# Fitting a nanobody to an anti-sigma factor antagonist

The site on this anti-sigma factor antagonist from Candidatus Omnitrophota posed a mixed chemical problem: its largely helical surface set nonpolar side chains among small hydroxyl groups and flexible, charged lysines. A binder had to cover the greasy parts without stranding polar groups away from water.

Target: MHVAITEHSGVTVINIKGDIDINNSPEMKKFFDQVVREKRDKVLINLELVDYVDSSGLATLVEIYKKLRVYGGKLKLAKLSLKVKGLFEITKLNKLFDIVETESELYNFS

Starting nanobody: EVQLVESGGGLVQAGGSLRLSCVASGITDSGDLMAWYRQPPGNERDWVATIVSGAAVLADSVKGRFTVSRDNAKNTLYLQMNSLEPEDTATYYCWDVDHQIWGQGTLVTVSS

Structure prediction before any mutation:
Amino acid sequence: MHVAITEHSGVTVINIKGDIDINNSPEMKKFFDQVVREKRDKVLINLELVDYVDSSGLATLVEIYKKLRVYGGKLKLAKLSLKVKGLFEITKLNKLFDIVETESELYNFS
Amino acid sequence: EVQLVESGGGLVQAGGSLRLSCVASGITDSGDLMAWYRQPPGNERDWVATIVSGAAVLADSVKGRFTVSRDNAKNTLYLQMNSLEPEDTATYYCWDVDHQIWGQGTLVTVSS
Repeated sequence: MHVAITEHSGVTVINIKGDIDINNSPEMKKFFDQVVREKRDKVLINLELVDYVDSSGLATLVEIYKKLRVYGGKLKLAKLSLKVKGLFEITKLNKLFDIVETESELYNFS
Repeated sequence: EVQLVESGGGLVQAGGSLRLSCVASGITDSGDLMAWYRQPPGNERDWVATIVSGAAVLADSVKGRFTVSRDNAKNTLYLQMNSLEPEDTATYYCWDVDHQIWGQGTLVTVSS
């Protein structure tokens, strides 16, 4: 699993490659905690290169969602694969997150 | 030895309350993505609630009446059901999404 943090038009973009599971969720949490510590107010997690997420990975995503809300930060999840999208739909976690697919929506947090 | 056991079902009059429990064994080391489903007599299983990391999402039909919580020390998922209606009559199942394990269910009957 690899994580790259970039900036685009005032949006902090967290690009993740590989599976998000119990073996690497603690490392991913360290990157998420850095973003929260810096009080970033617009965060986009790019999941385009993520083919699998287990419950540990989902818990880590929910945790950054909750931590951002403490100071008014906003979170988007982008470019879910069919498999990951299916998991969100069957668990109904798609009702918790702002999930975006179109390029016009990626960086518009207003 | 991974299994889920539901309990707390029974017969209750409309307006009453019940608390369902789902005890999990051998599952605490992964994430805690759990869900409640129910199957009304003669119907398909319907989603009731999902919980992960203390965040809960509930079906519109039970919002304000049902609450989901988890006791990590007891490895137990709870469904608190208040203001029960006859339409809540169903077999209630807990589901561990990551391990794809269902419990055997507990029957809730709400009489008018």

All structures were predicted, and every binding outcome was inferred from them, not measured. Numbering is sequential along each chain and follows no antibody scheme.

Initially, the binder's CDR2 loop lay against target A59, V62 and L93, while CDR1 and CDR3 met target S55 and T91.

## 1. S53->L

Under S53->L in CDR2, predicted binding was worse. The serine had touched target A59 and V62, and its backbone had hydrogen-bonded to target K66. The leucine variant could not be placed reliably, leaving the cause unclear.

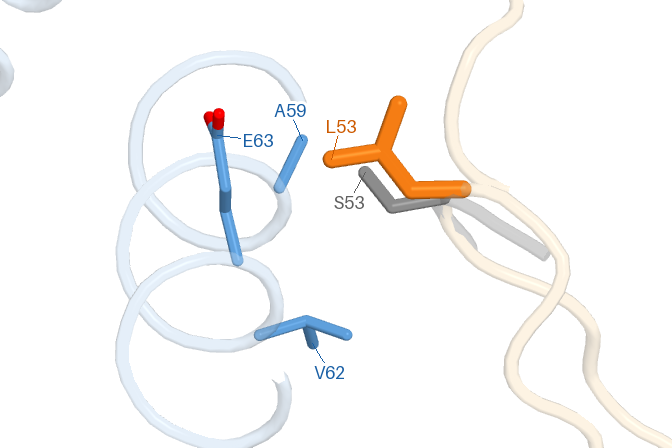
S53->L beside target A59, V62 and E63, with the old side chain gray, the new one orange and target residues blue. Only one of the repeated predictions is pictured each time, with dashes for its possible hydrogen bonds; the text counts only contacts that most of the models share.

## 2. G31->M

The binder bearing G31->M in CDR1 was predicted to engage the target about as tightly as the starting design. Neither residue made a lasting contact. The pose shifted, moving binder V52 from target V62 and L93 toward S55 and L58, with no net benefit.

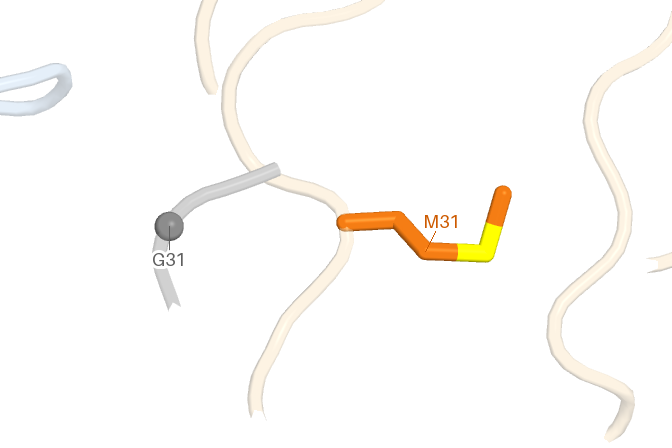
G31->M, with the old binder overlaid on the new pose and no target residue close enough to draw.

## 3. D98->A

With D98->A in CDR3, the modelled association seemed to hold. Alanine gave up the hydrogen bond to the backbone of target S55, suggesting that this bond contributed little overall. With nothing gained, aspartate stayed.

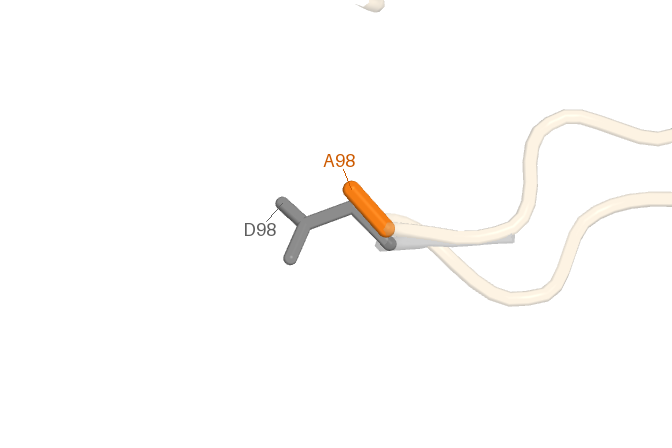
D98->A, with the old binder overlaid on the new pose and no target residue in range.

## 4. V52->L

Under V52->L in CDR2, computed binding was better, giving a new best design so far. Valine had touched target A59, V62 and L93, whereas leucine lay against target L58, A59 and V62. One extra carbon probably let it fill this nonpolar helical patch more snugly.

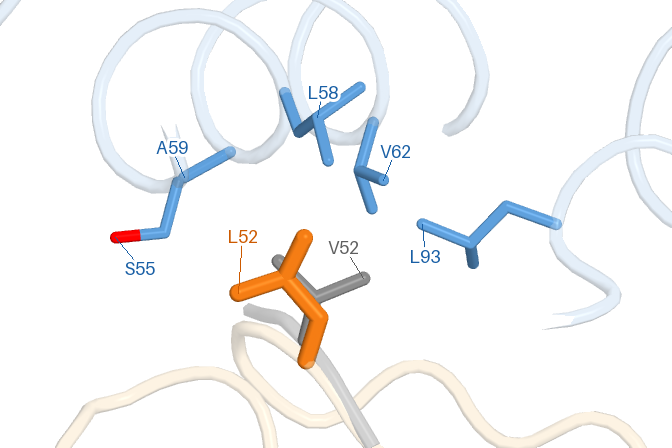
V52->L among target S55, L58, A59, V62 and L93.

## 5. G54->D

The binder bearing G54->D in CDR2 was predicted to engage less tightly than the best design so far. Glycine had no steady contact, and aspartate formed a salt bridge with target K66. However, binder S53 lost its backbone hydrogen bond to that lysine, and binder T50 left target L93. The charge pair apparently did not repay those losses.

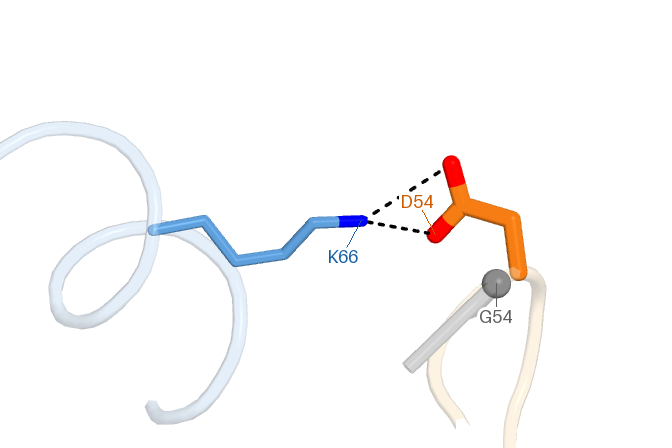
G54->D beside target K66.

## 6. L52->F

With L52->F, the predicted association deteriorated sharply. Leucine had fitted against target L58, A59 and V62, but phenylalanine yielded no dependable pose. A patch that favored leucine over valine perhaps lacked room for a rigid ring.

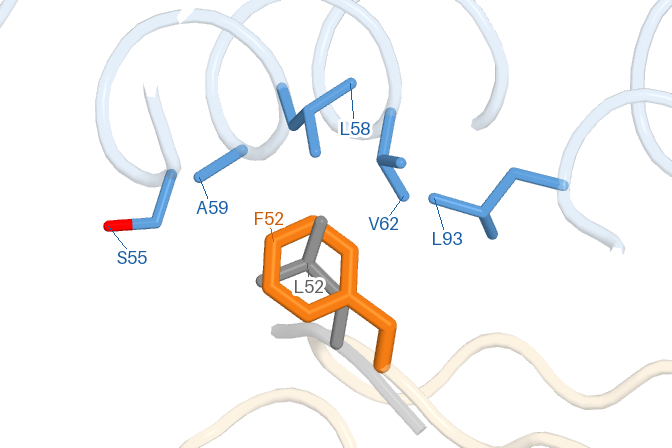
L52->F among target S55, L58, A59, V62 and L93.

## 7. V57->Y

Under V57->Y in CDR2, modelled binding was worse. Valine had rested on target K95 and L96, while tyrosine met L93 and L96. Binder W47 also lost target K95, and binder S53 lost its bond to target K66, so the bulkier side chain may have unsettled its neighbors.

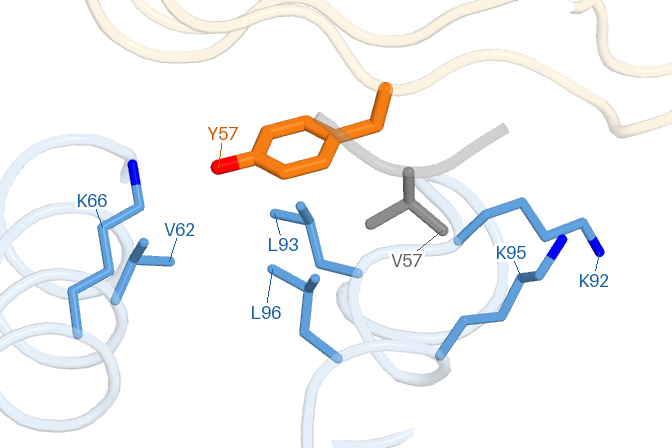
V57->Y near target K66, L93, K95 and L96.

## 8. T50->Q

The binder bearing T50->Q in CDR2 was expected to engage far less tightly than the best design so far. Threonine had hydrogen-bonded to the backbone of target T91 and nestled against T91 and L93. Glutamine gave no trustworthy pose, possibly because its polar group reached too far to replace the hydroxyl.

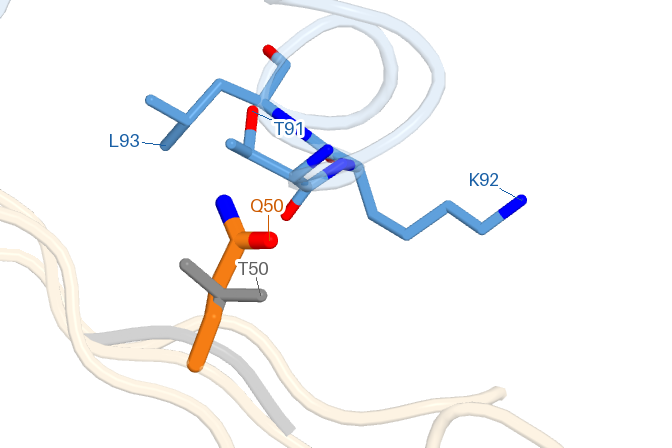
T50->Q overlaid on the earlier pose, beside target T91, K92 and L93.

## 9. L58->Y

With L58->Y in the binder's CDR2, the computed association seemed to improve, and the mutation was carried forward. Leucine had made no steady contact, and tyrosine only grazed target K95. Binder V57 gained target K92 while binder T50 lost target L93. The benefit may have been indirect, as these contacts did not clearly explain it.

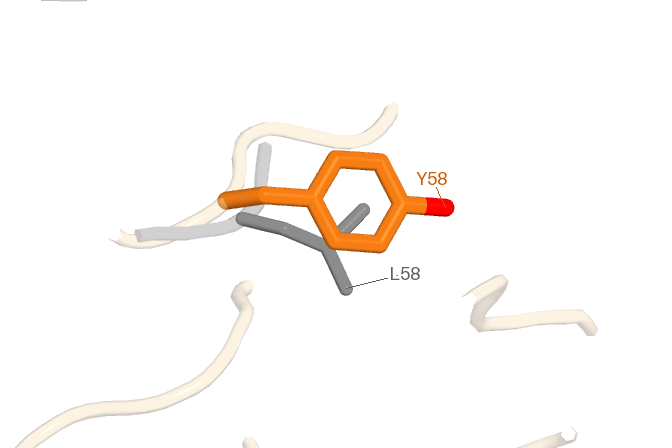
Binder L58->Y, with no target residue close enough to draw.

## 10. S53->L

Under S53->L, now alongside binder L52 and Y58, predicted binding was essentially unaffected, and serine stayed. Leucine touched target A59 instead of V62 and preserved the backbone bond to target K66. The contrast with step 1 suggested that a mutation's cost depended on the surrounding sequence.

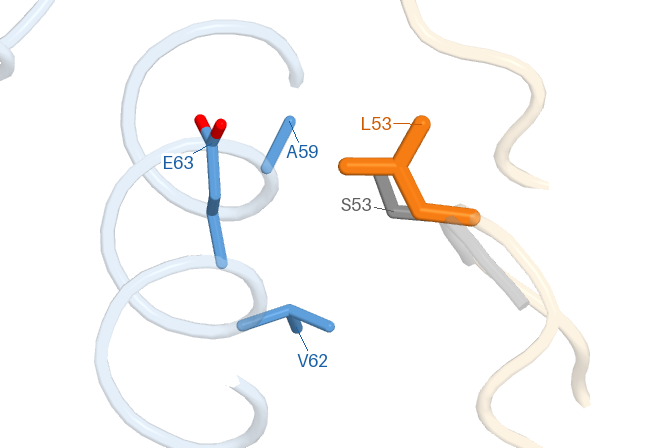
S53->L beside target A59, V62 and E63.

## 11. D98->Y

The binder bearing D98->Y was predicted to engage less tightly than the best design so far. Aspartate's hydrogen bond to target S55 gave way to tyrosine packing against target D54 and S55. Since alanine had been tolerated earlier, a bulky ring against polar residues was a likelier cause than the missing bond.

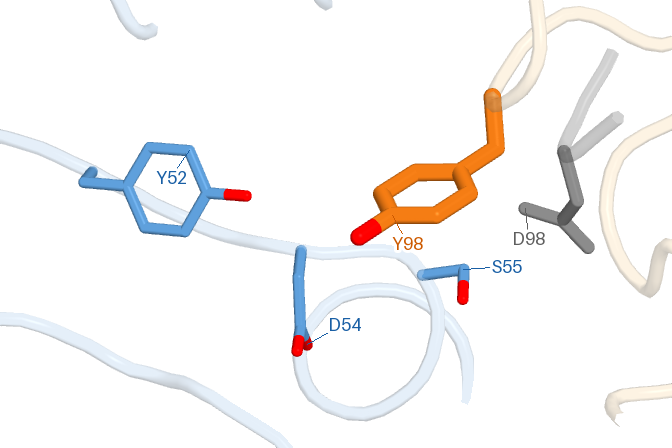
D98->Y beside target Y52, D54 and S55.

## 12. L33->Q

With L33->Q in CDR1, the modelled association deteriorated greatly. Leucine had lain against target S55 and T91, and the glutamine variant found no reliable placement. Although both partners carry hydroxyls, this position apparently needed nonpolar packing, and an amide is costly to remove from water.

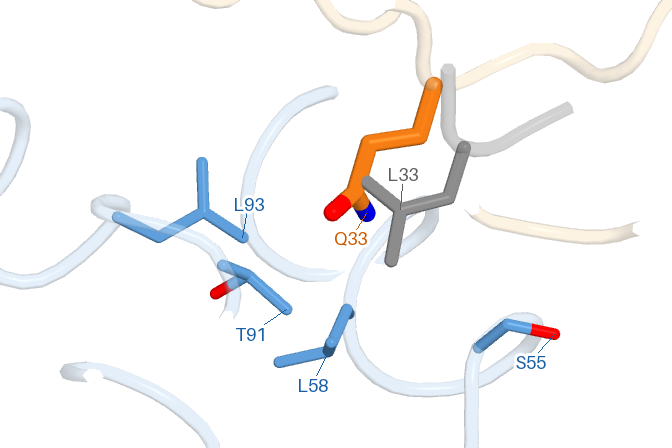
L33->Q among target S55, L58, T91 and L93.

## 13. G54->D

Under G54->D, now alongside binder Y58, computed binding was far worse. Glycine had only brushed target K66. Aspartate again formed a salt bridge to it, and binder S53 again lost its backbone bond, suggesting competition for the same lysine.

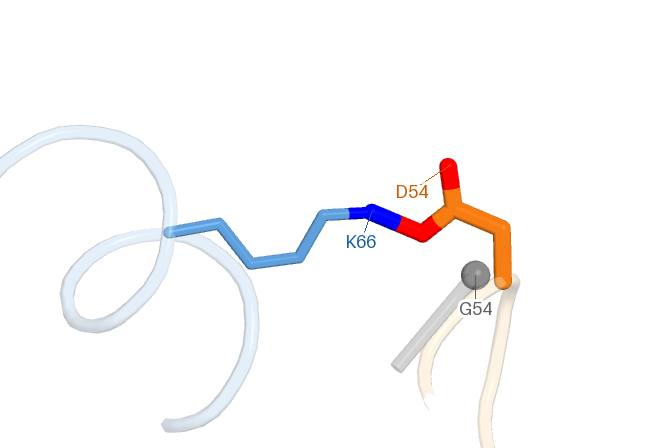
G54->D next to target K66.

## 14. L33->F

The binder bearing L33->F was expected to engage less tightly than the best design so far. Phenylalanine kept target T91, lost S55 and reached L58 and L93. It cost less than glutamine had, consistent with a nonpolar position where shape also mattered.

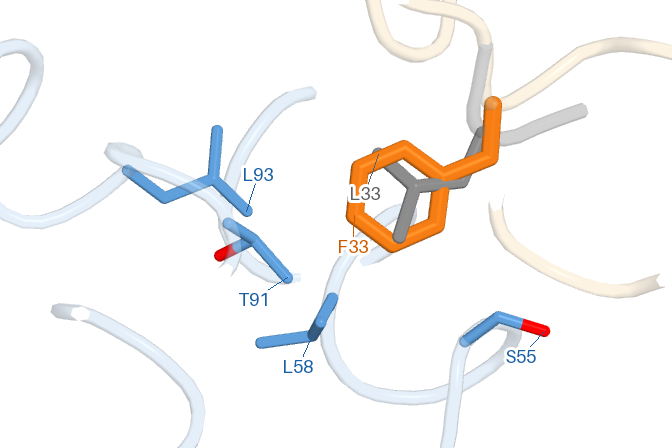
L33->F among target S55, L58, T91 and L93.

## 15. V57->Q

With V57->Q, the predicted association deteriorated severely. Valine had contacted target K92, K95 and L96, whereas glutamine left the pose uncertain. Lysines have long hydrocarbon stems, so this patch was probably greasier than its charges implied.

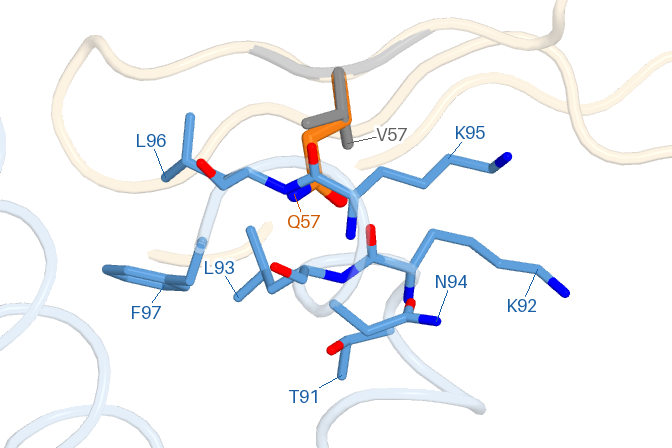
V57->Q overlaid on the earlier pose, near target K92, L93, K95 and L96.

## 16. V97->I

Under V97->I in CDR3, modelled binding was better, and the mutation was kept. Valine had touched target T91 in the starting design but by now had no steady contact. Isoleucine restored it, plausibly because its extra carbon closed a small gap.

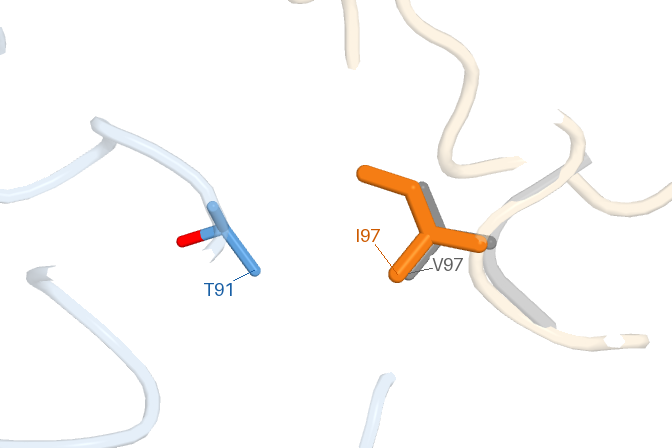
V97->I beside target T91.

## 17. G54->D

The binder bearing G54->D, now with I97, was predicted to engage far less tightly than the best design so far. A salt bridge replaced glycine's glancing contact with target K66. Binder S53 once more lost its backbone bond, and binder L52 lost target V62. Aspartate may also have strained a loop shape that glycine allowed.

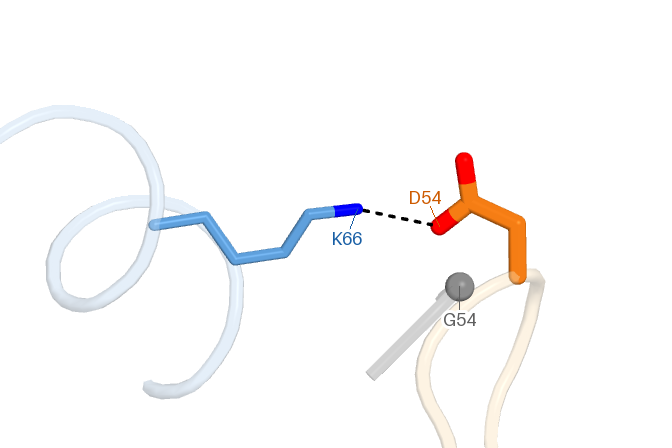
G54->D near target K66.

## 18. G31->T

With G31->T, the computed association seemed to hold, and glycine stayed. Like glycine and methionine, threonine made no persistent target contact, which probably explained this position's tolerance.

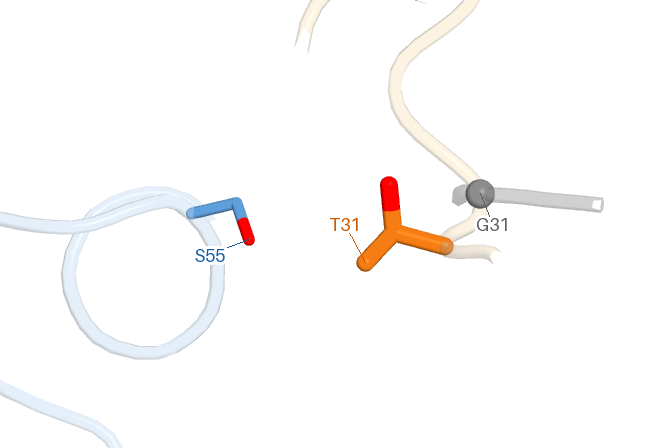
G31->T near target S55.

## 19. S53->V

Under S53->V, predicted binding was far worse. Valine merely grazed target A59, losing serine's contact with target V62 and its backbone bond to K66. Binder V57 also left target K92 and K95, and new contacts at binder D32, L33 and T50 did not compensate. Unlike leucine, valine branches next to the backbone, which may have distorted the loop.

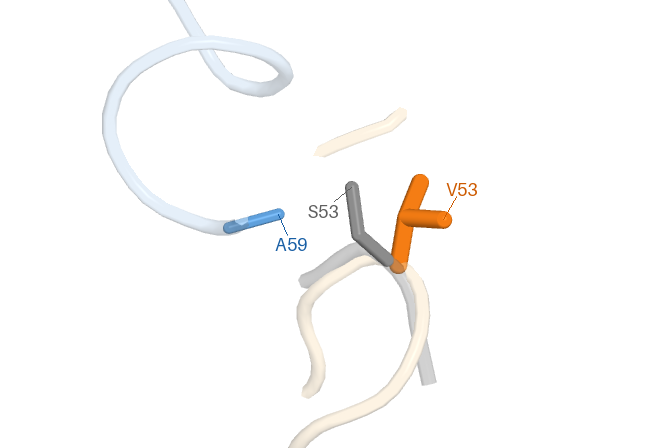
S53->V near target A59, with the old binder overlaid on the new pose.

## The final design and what this target wants

The best design overall combined V52->L, L58->Y and V97->I. It was predicted to bind far better than the start, with moderate confidence in its modelled interface.

Final nanobody: EVQLVESGGGLVQAGGSLRLSCVASGITDSGDLMAWYRQPPGNERDWVATILSGAAVYADSVKGRFTVSRDNAKNTLYLQMNSLEPEDTATYYCWDIDHQIWGQGTLVTVSS

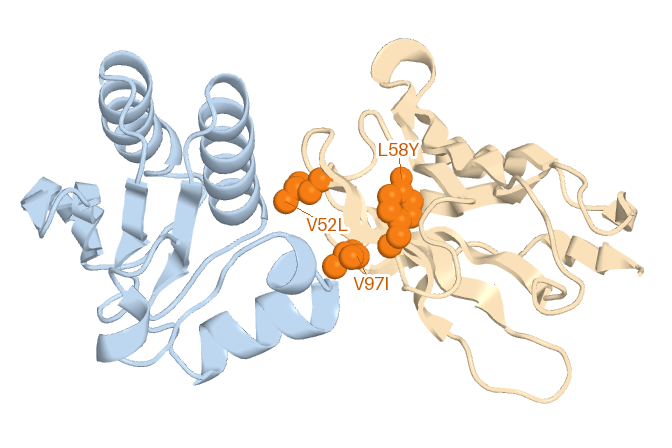
The final complex, with the target pale blue, the binder pale orange and the mutated side chains as orange spheres.

The predictions favored closely sized aliphatic side chains: binder L52 against target L58, A59 and V62; binder V57 against target K92, K95 and L96; binder L33 against target S55; and binder I97 against target T91. Binder W47, never varied, also lay against target K92 and K95, and tyrosine was preferred at binder position 58 despite little direct contact.

They also favored small residues around two hydrogen bonds, one from binder T50 to the backbone of target T91 and one between the backbone of binder S53 and target K66, with glycine next door at 54. Binder position 31 tolerated both replacements, and 98 accepted alanine. On the binder, the predictions argued against aromatic rings at 33, 52, 57 and 98, glutamine at 33, 50 and 57, valine at 53, and aspartate at 54, even though it formed a salt bridge.